# A minibinder and its mutants against a DUF222 domain-containing protein

The target was a DUF222 domain-containing protein from Mycobacteriaceae, possibly a single domain of it: MVMSSTASAVAVALSPCERLEVLFEELAELCGQRNAIDGRIVEIVAEIDRDELWGATGVRSVPALVAWKTGCSPANARTITTIARRLAEFPRCAQGMREGRLSVDQVGVIAERAGEGSDEHYAQLASVATVTQLRTAVKLEPRTEPHPSPEPARAISKTTTEHGSCYRITLGHHDAAKFDAALASHRDALIAEWRADGVSD

The starting design was a 79-residue minibinder: GVEELLAYAQEKYSEEEIKQGVVFLFRPEDFLEKFPSFRNLPNDEIQIYRNGDYQFKLLMTKNNLSLVVKKLSEDELDN

Modelled complex:
């Protein structure tokens, strides 16, 4: 790197406009670096969420894990999580982050509401639109009414603490009724077994 | 043409809002029905048009068309 002696002489001569331009150049470089780092963070969170690695940590949710490990606000953690959960739908946006061109705020607005198949569109639009304009464009997409799943995704998660284990089980109403019946039947069978085994006088 | 786009934007937004930049989203088929002079608009490439002080950026992809309309300032016009 060339010594900055000429830069010192130029700094004495720099106008306020010239100083601002120098600062804008550094700001752009730093923002590009931050965007790339955020892109990798989102990828890490996507893997943690997809493979359900977070449950062993004792945290209550993926956003809680993100806030804890990165020190960001709950709102920022939710944004990162939202992007991570839809990351596979937006490969061009993800590439834009890794390359420093798209910020977490831009991709967050897209991931929050953009429709299926819109990745290429919004990745390009972000290059010529502010975050506010991008949010407006995404809000103009027709919203498909959420269809209640006839059955929710079946899920079992386990959180283990020093006091014991907590299972969270999500089932549709039909399967939940079957599950309840099985638990009751098992309890009844266990009671009958105890009576058969423990008969004494 | 772009005159139709300007009229459309001015119907929906004030001049002050257009100075800040406004955005519209369309289905490509709906846009081309409403503005048939753009039937040869290329896909996947931002197109830039001018009408006087107004700039129009169009992006058409498979499922979406975005139109950004902005009234340029004197500084922006010199570029």
């Amino acid at each position: 790197m060339v010594m900055s002696s000429t830069a010192s002489a130029v700094a004495v001569a720099l106008s306020p406009c010239e100083r601002l331009e120098v600062l804008f150049e550094e700001l752009a470089e730093l923002c590009g670096q931050r965007n790339a780092i955020d892109g990798r963070i989102v990828e890490i969170v996507a893997e943690i969420d997809r493979d359900e690695l977070w449950g062993a940590t004792g945290v209550r949710s993926v956003p809680a894990l993100v806030a804890w490990k990165t020190g960001c606000s709950p709102a920022n953690a939710r944004t990162i999580t939202t992007i991570a959960r839809r990351l596979a739908e937006f490969p061009r946006c993800a590439q834009g982050m890794r390359e420093g061109r798209l910020s977490v705020d831009q991709v967050g607005v897209i991931a929050e509401r953009a429709g299926e198949g819109s990745d290429e569109h919004y990745a390009q639009l972000a290059s010529v639109a502010t975050v506010t304009q991008l949010r407006t464009a995404v809000k103009l997409e027709p919203r498909t009414e959420p269809h209640p799943s006839p059955e929710p995704a079946r899920a079992i998660s386990k959180t283990t603490t020093e006091h014991g284990s907590c299972y969270r089980i999500t089932l549709g109403h039909h399967d939940a009724a079957k599950f309840d019946a099985a638990l009751a039947s098992h309890r009844d069978a266990l009671i009958a077994e105890w009576r058969a085994d423990g008969v004494s006088d | 043409g772009v005159e139709e786009l300007l009229a459309y934007a001015q119907e929906k937004y004030s001049e002050e809002e257009i100075k800040q930049g406004v955005v519209f989203l369309f289905r490509p088929e709906d846009f081309l029905e409403k503005f048939p002079s753009f039937r040869n608009l290329p896909n996947d490439e931002i197109q830039i048009y001018r009408n006087g002080d107004y700039q129009f950026k169009l992006l058409m992809t498979k499922n979406n068309l975005s139109l950004v309309v902005k009234k340029l300032s004197e500084d922006e016009l010199d570029n």

The site comprised a helical stretch of the target from S118 to V128, the loop residue A129, a second helical stretch from Q133 to L140, and a loop from E141 to E145. Residues numbered above 100 belong to the target, and all others named here belong to the binder. All structures and binding outcomes were computed, and none was measured experimentally.

## Q to R at position 20 and D to A at position 44

The starting design, which served as the first running best, could not be placed reliably on the target, so neither helical Q20 nor loop residue D44 had assignable partners. Predicted binding was weaker with arginine and alanine in their places. The mutant also lacked a reliable pose, leaving no contacts to explain the result.

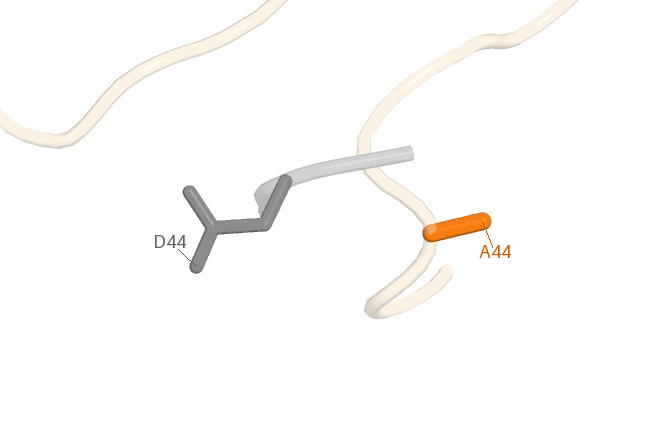
D to A at position 44, with the old binder overlaid on the new pose and no target residue near enough to draw; close-ups show old side chains in gray, new ones in orange and target residues in blue. Throughout, dashed lines are the polar contacts of just the one model drawn; the text counts only contacts that most of the models share.

## L to M at position 25

Methionine replaced L25 in the first strand, which likewise had no defined partners. Predicted binding was far stronger, and the mutant became the running best. M25 lay against target Y122, A137, L140 and P142. Its longer, flexible side chain probably fitted this largely nonpolar patch better than branched leucine.

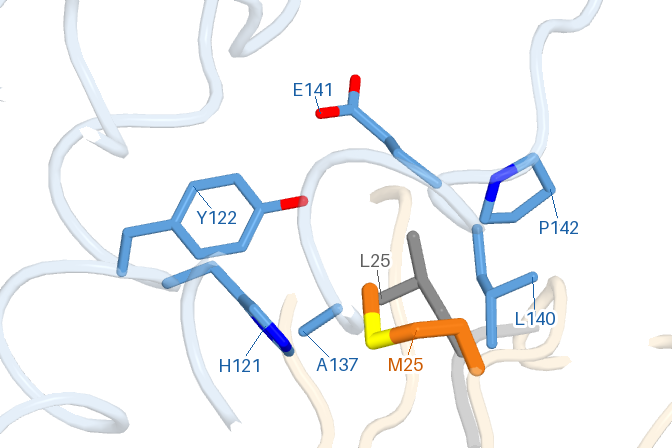
L to M at position 25, among target H121, Y122, A137, L140, E141 and P142.

## D to G at position 44 and N to L at position 64

D44 sat near the like charge of target E120, while N64, in the fourth strand, rested on H121. Replacing them with glycine and leucine was computed to be favorable, and both mutations were carried forward.

The G44 backbone hydrogen-bonded to Q124, and L64 contacted H121, Y122, E141 and P142. Binder T61 gained contact with E120, while M25 lost P142. Relief of repulsion and broader nonpolar packing may both have helped, but their shares could not be separated.

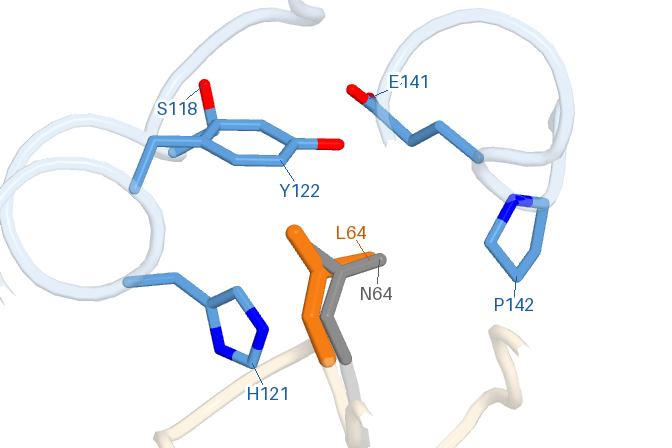
N to L at position 64, with target S118, H121, Y122, E141 and P142.

## E to K at position 11

This mutation reversed the charge of E11, a first-helix residue with no lasting target contact. Predicted binding was essentially unchanged, and the running best stood. Lysine found no steady partner either, which suggested a position outside the interface.

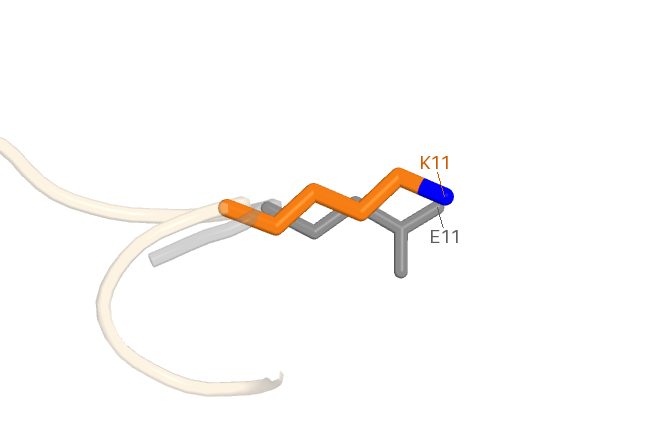
E to K at position 11, with no target residue close enough to show.

## R to K at position 27

Loop residue R27, exchanged here for lysine, lay against target P142 and hydrogen-bonded to the R143 backbone. By the model, the mutant was about as likely to bind, and arginine stayed. K27 kept only the P142 contact, so the hydrogen bond appeared to contribute little.

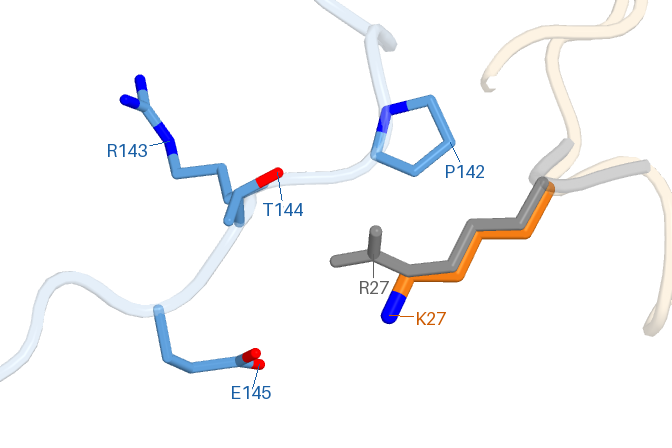
R to K at position 27, beside target P142 through E145.

## G to N at position 44 and L to R at position 64

Asparagine replaced G44, whose backbone bonded to target Q124, and arginine replaced L64, which touched H121, Y122, E141 and P142. The pair was computed to be unfavorable and was dropped.

N44 hydrogen-bonded to E120 and Q124. R64 formed a salt bridge with E141 and bonded to the E116 and G117 backbones, but missed P142. The binder also lost the R27 bond to R143 and the T61 contact with E120. The new polar contacts may not have repaid the cost of shedding water, though neither mutation could be blamed alone.

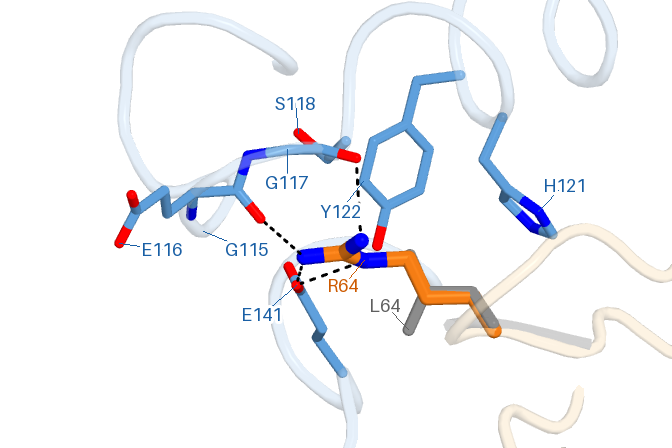
L to R at position 64, with target G115 through S118, H121, Y122 and E141.

## L to Q at position 64

L64, set against target H121, Y122, E141 and P142, was next changed alone to glutamine. Predicted binding weakened, so leucine remained. Q64 touched H121 and E141 and hydrogen-bonded to Y122, but lost P142, which binder M25 regained. This spot seemed to prefer nonpolar packing to an added hydrogen bond.

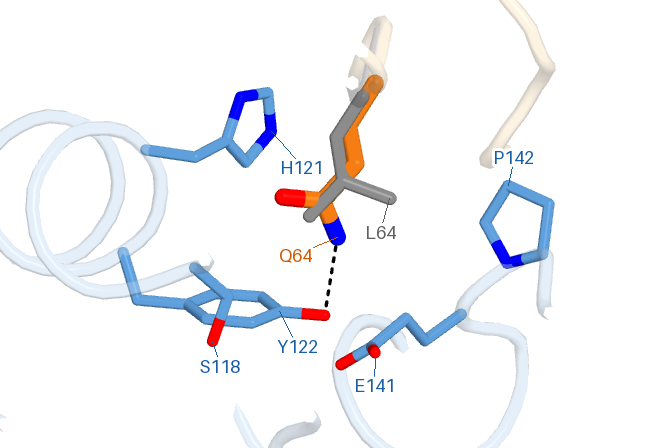
L to Q at position 64, near target S118, H121, Y122, E141 and P142.

## V to I at position 68

V68, in the fourth strand, only grazed target L125 and Q133. With isoleucine there, the design was more likely to bind, by the model, and became the running best. I68 rested on A129 and Q133, and binder K57 gained a hydrogen bond to the V128 backbone. The extra carbon probably filled space that valine had left open.

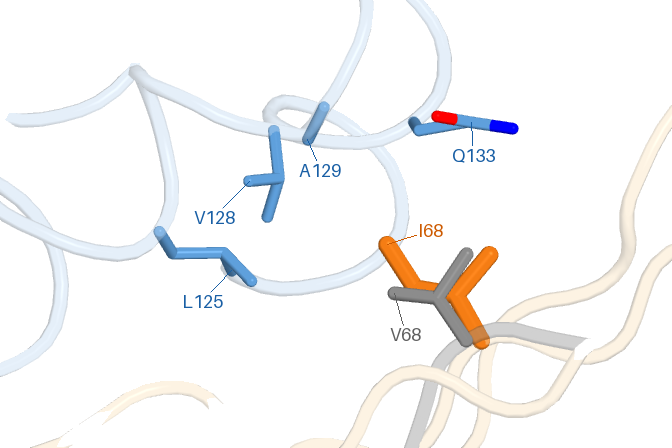
V to I at position 68, with target L125, V128, A129 and Q133.

## T to H at position 61

T61, in the third strand, contacted target E120 and H121 and hydrogen-bonded to the latter. Histidine was computed to be roughly neutral and was not adopted. It preserved those contacts and added a hydrogen bond to Q124, which perhaps merely replaced one to water.

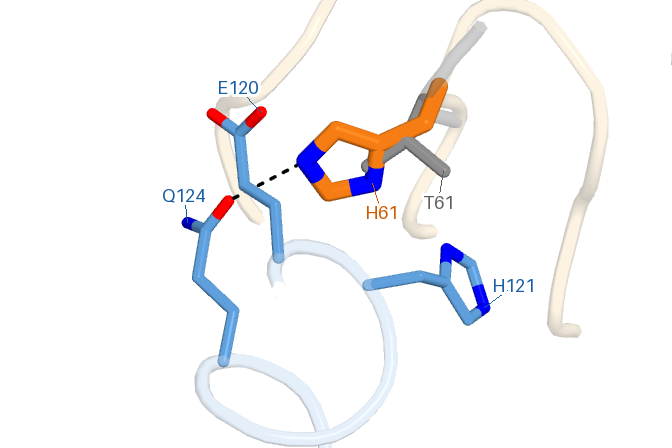
T to H at position 61, beside target E120, H121 and Q124.

## I to D at position 68

Aspartate replaced I68, the neighbor of target A129 and Q133. Predicted binding was much weaker, and isoleucine was retained.

D68 had no stable partner. Binder V23 lost Q133 and A137, and R27 lost its bond to R143, although new hydrogen bonds linked N63 to the G117 backbone and the L64 backbone to H121. A short, charged side chain probably could not settle on this surface, loosening the packing nearby.

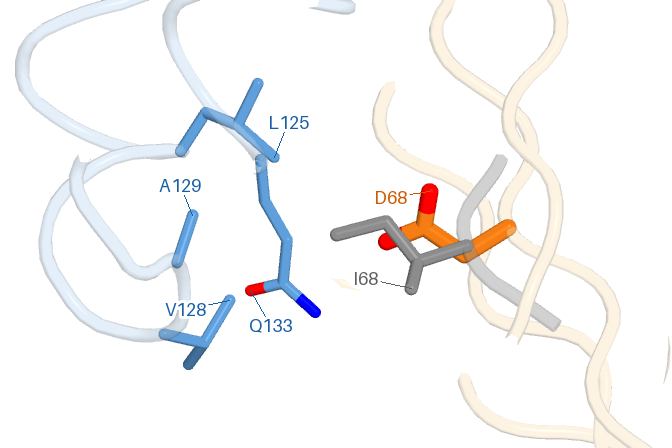
I to D at position 68, with target L125, V128, A129 and Q133.

## K to I at position 57

K57, in the third strand, lay against target V128 and bonded to its backbone. Isoleucine left predicted binding about the same, and the running best kept lysine. I57 still touched V128 without the hydrogen bond, suggesting that nonpolar contact sufficed.

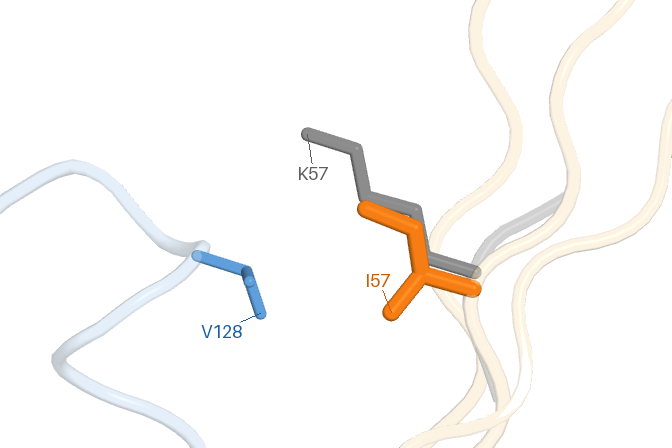
K to I at position 57, next to target V128.

## M to L at position 25

M25, by now in contact with target Y122, A137, L140, E141 and P142, was returned to leucine. The reversal was computed to be highly unfavorable, and methionine stayed. L25 reached A137, L140 and E141 but neither Y122 nor P142, and binder K57 lost its bond to V128. Since both side chains are hydrophobic, reach and shape were the likely difference.

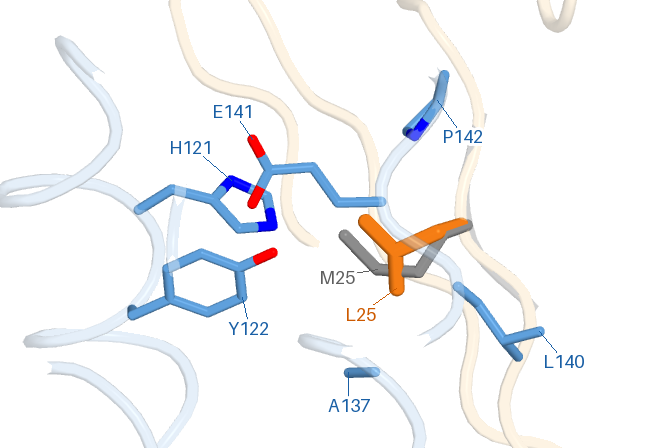
M to L at position 25, with the old binder overlaid on the new pose, among target H121, Y122, A137 and L140 through P142.

## E to D at position 45 and S to A at position 66

Loop residue E45 brushed target Q124, while S66, in the fourth strand, hydrogen-bonded to H121 and touched L125. With aspartate and alanine in their places, the mutant was far less likely to bind, by the model, and was set aside. It could no longer be positioned reliably. Loss of the serine hydroxyl was a plausible cause, but neither mutation was tested alone.

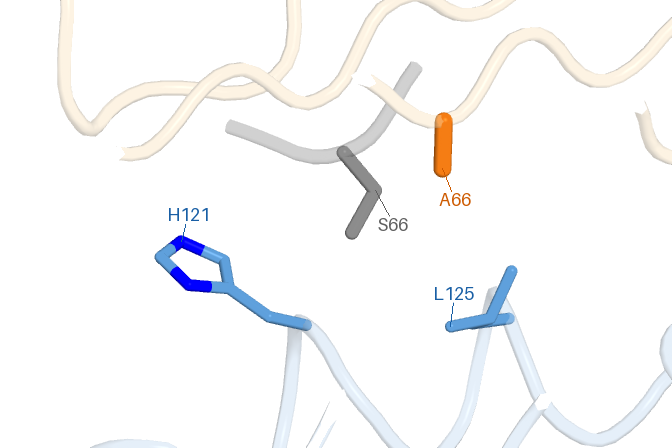
S to A at position 66, with target H121 and L125.

## V to Q at position 23 and I to S at position 68

V23, in the first strand, rested on target Q133 and A137, and I68 on A129 and Q133. Substituting glutamine and serine made predicted binding far weaker, and neither was kept.

The binder shifted. Q23 bonded to the Q133 backbone and touched T136, but S68 made no lasting contact. K57 lost V128 entirely, and R27 lost its bond to R143. Together the polar replacements probably disrupted the nonpolar packing around Q133.

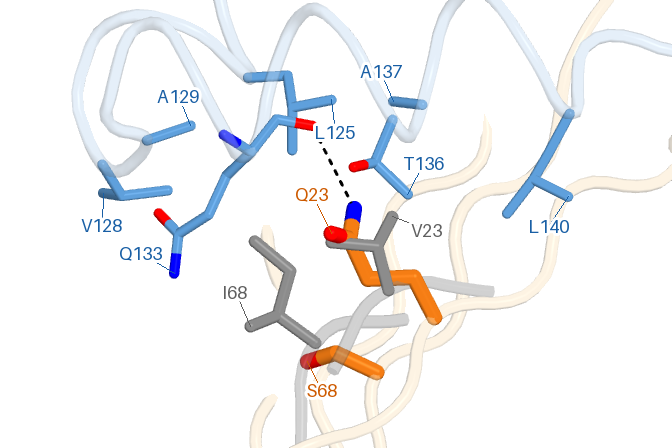
V to Q at position 23 and I to S at position 68, with target L125, V128, A129, Q133, T136, A137 and L140.

## E to S at position 45

E45, with its marginal contact to target Q124, was changed alone to serine. Predicted binding hardly moved, and glutamate remained. S45 touched Q124 just as lightly. This tolerance pointed toward position 66 as the source of the earlier paired loss, without proving it.

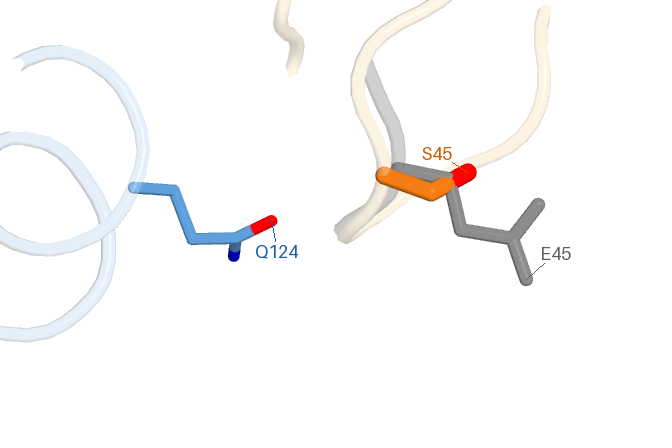
E to S at position 45, near target Q124.

## R to W at position 27

In the running best, R27 lay against target P142 and T144 and bonded to the R143 and T144 backbones. Tryptophan was computed to make little difference and was not carried forward. W27 spread across P142, R143 and T144, its broad ring perhaps making up for the missing hydrogen bonds.

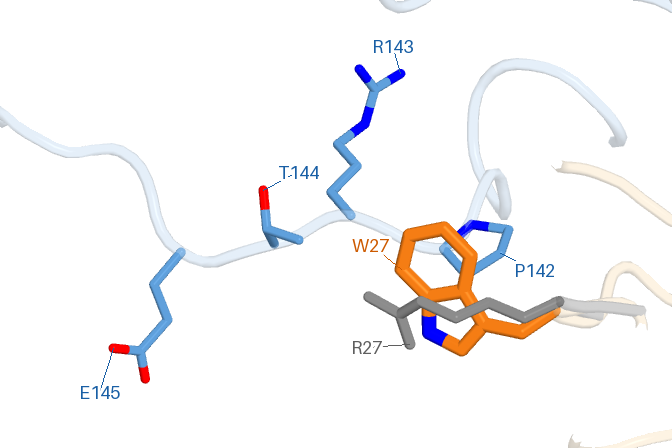
R to W at position 27, beside target P142 through E145.

## The overall best design

The best design combined L to M at position 25, D to G at position 44, N to L at position 64 and V to I at position 68. Its interface was modelled with confidence, and its predicted binding was far stronger than that of the starting design.

Its sequence was: GVEELLAYAQEKYSEEEIKQGVVFMFRPEDFLEKFPSFRNLPNGEIQIYRNGDYQFKLLMTKNLLSLIVKKLSEDELDN

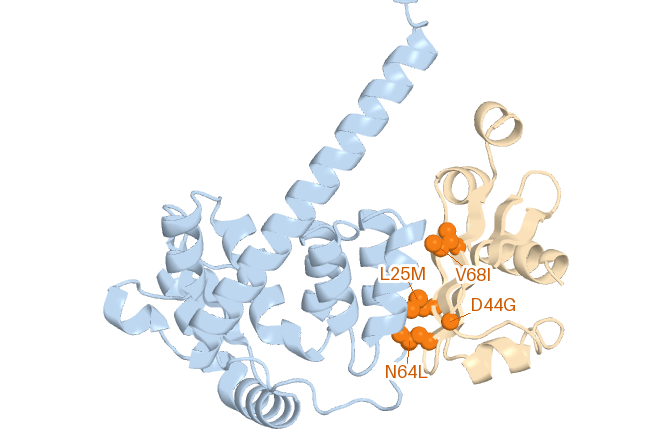
The whole final complex, with the target in pale blue, the binder in pale orange and side chains that differ from the start as orange spheres.

## What the predictions favored

The predictions favored a largely nonpolar face of binder strands laid against the target's helices. Methionine at 25 reached Y122 and P142, leucine at 64 covered H121, Y122, E141 and P142, and isoleucine at 68 met A129 and Q133. Binder V23, I46 and L59 extended the packing, although none was tested alone. The favored design also had serine at 66, bonded to H121, and glycine at 44, where aspartate had sat near the acidic E120. Support for both came only from paired mutations.

Positions 11, 27, 45, 57 and 61 tolerated the substitutions tried. The predictions argued against leucine at 25, against the polar or charged replacements tried at 64 and 68, and, less certainly, against removing the hydroxyl at 66. On this surface, well-fitted nonpolar side chains were a better guide to predicted binding than additional hydrogen bonds.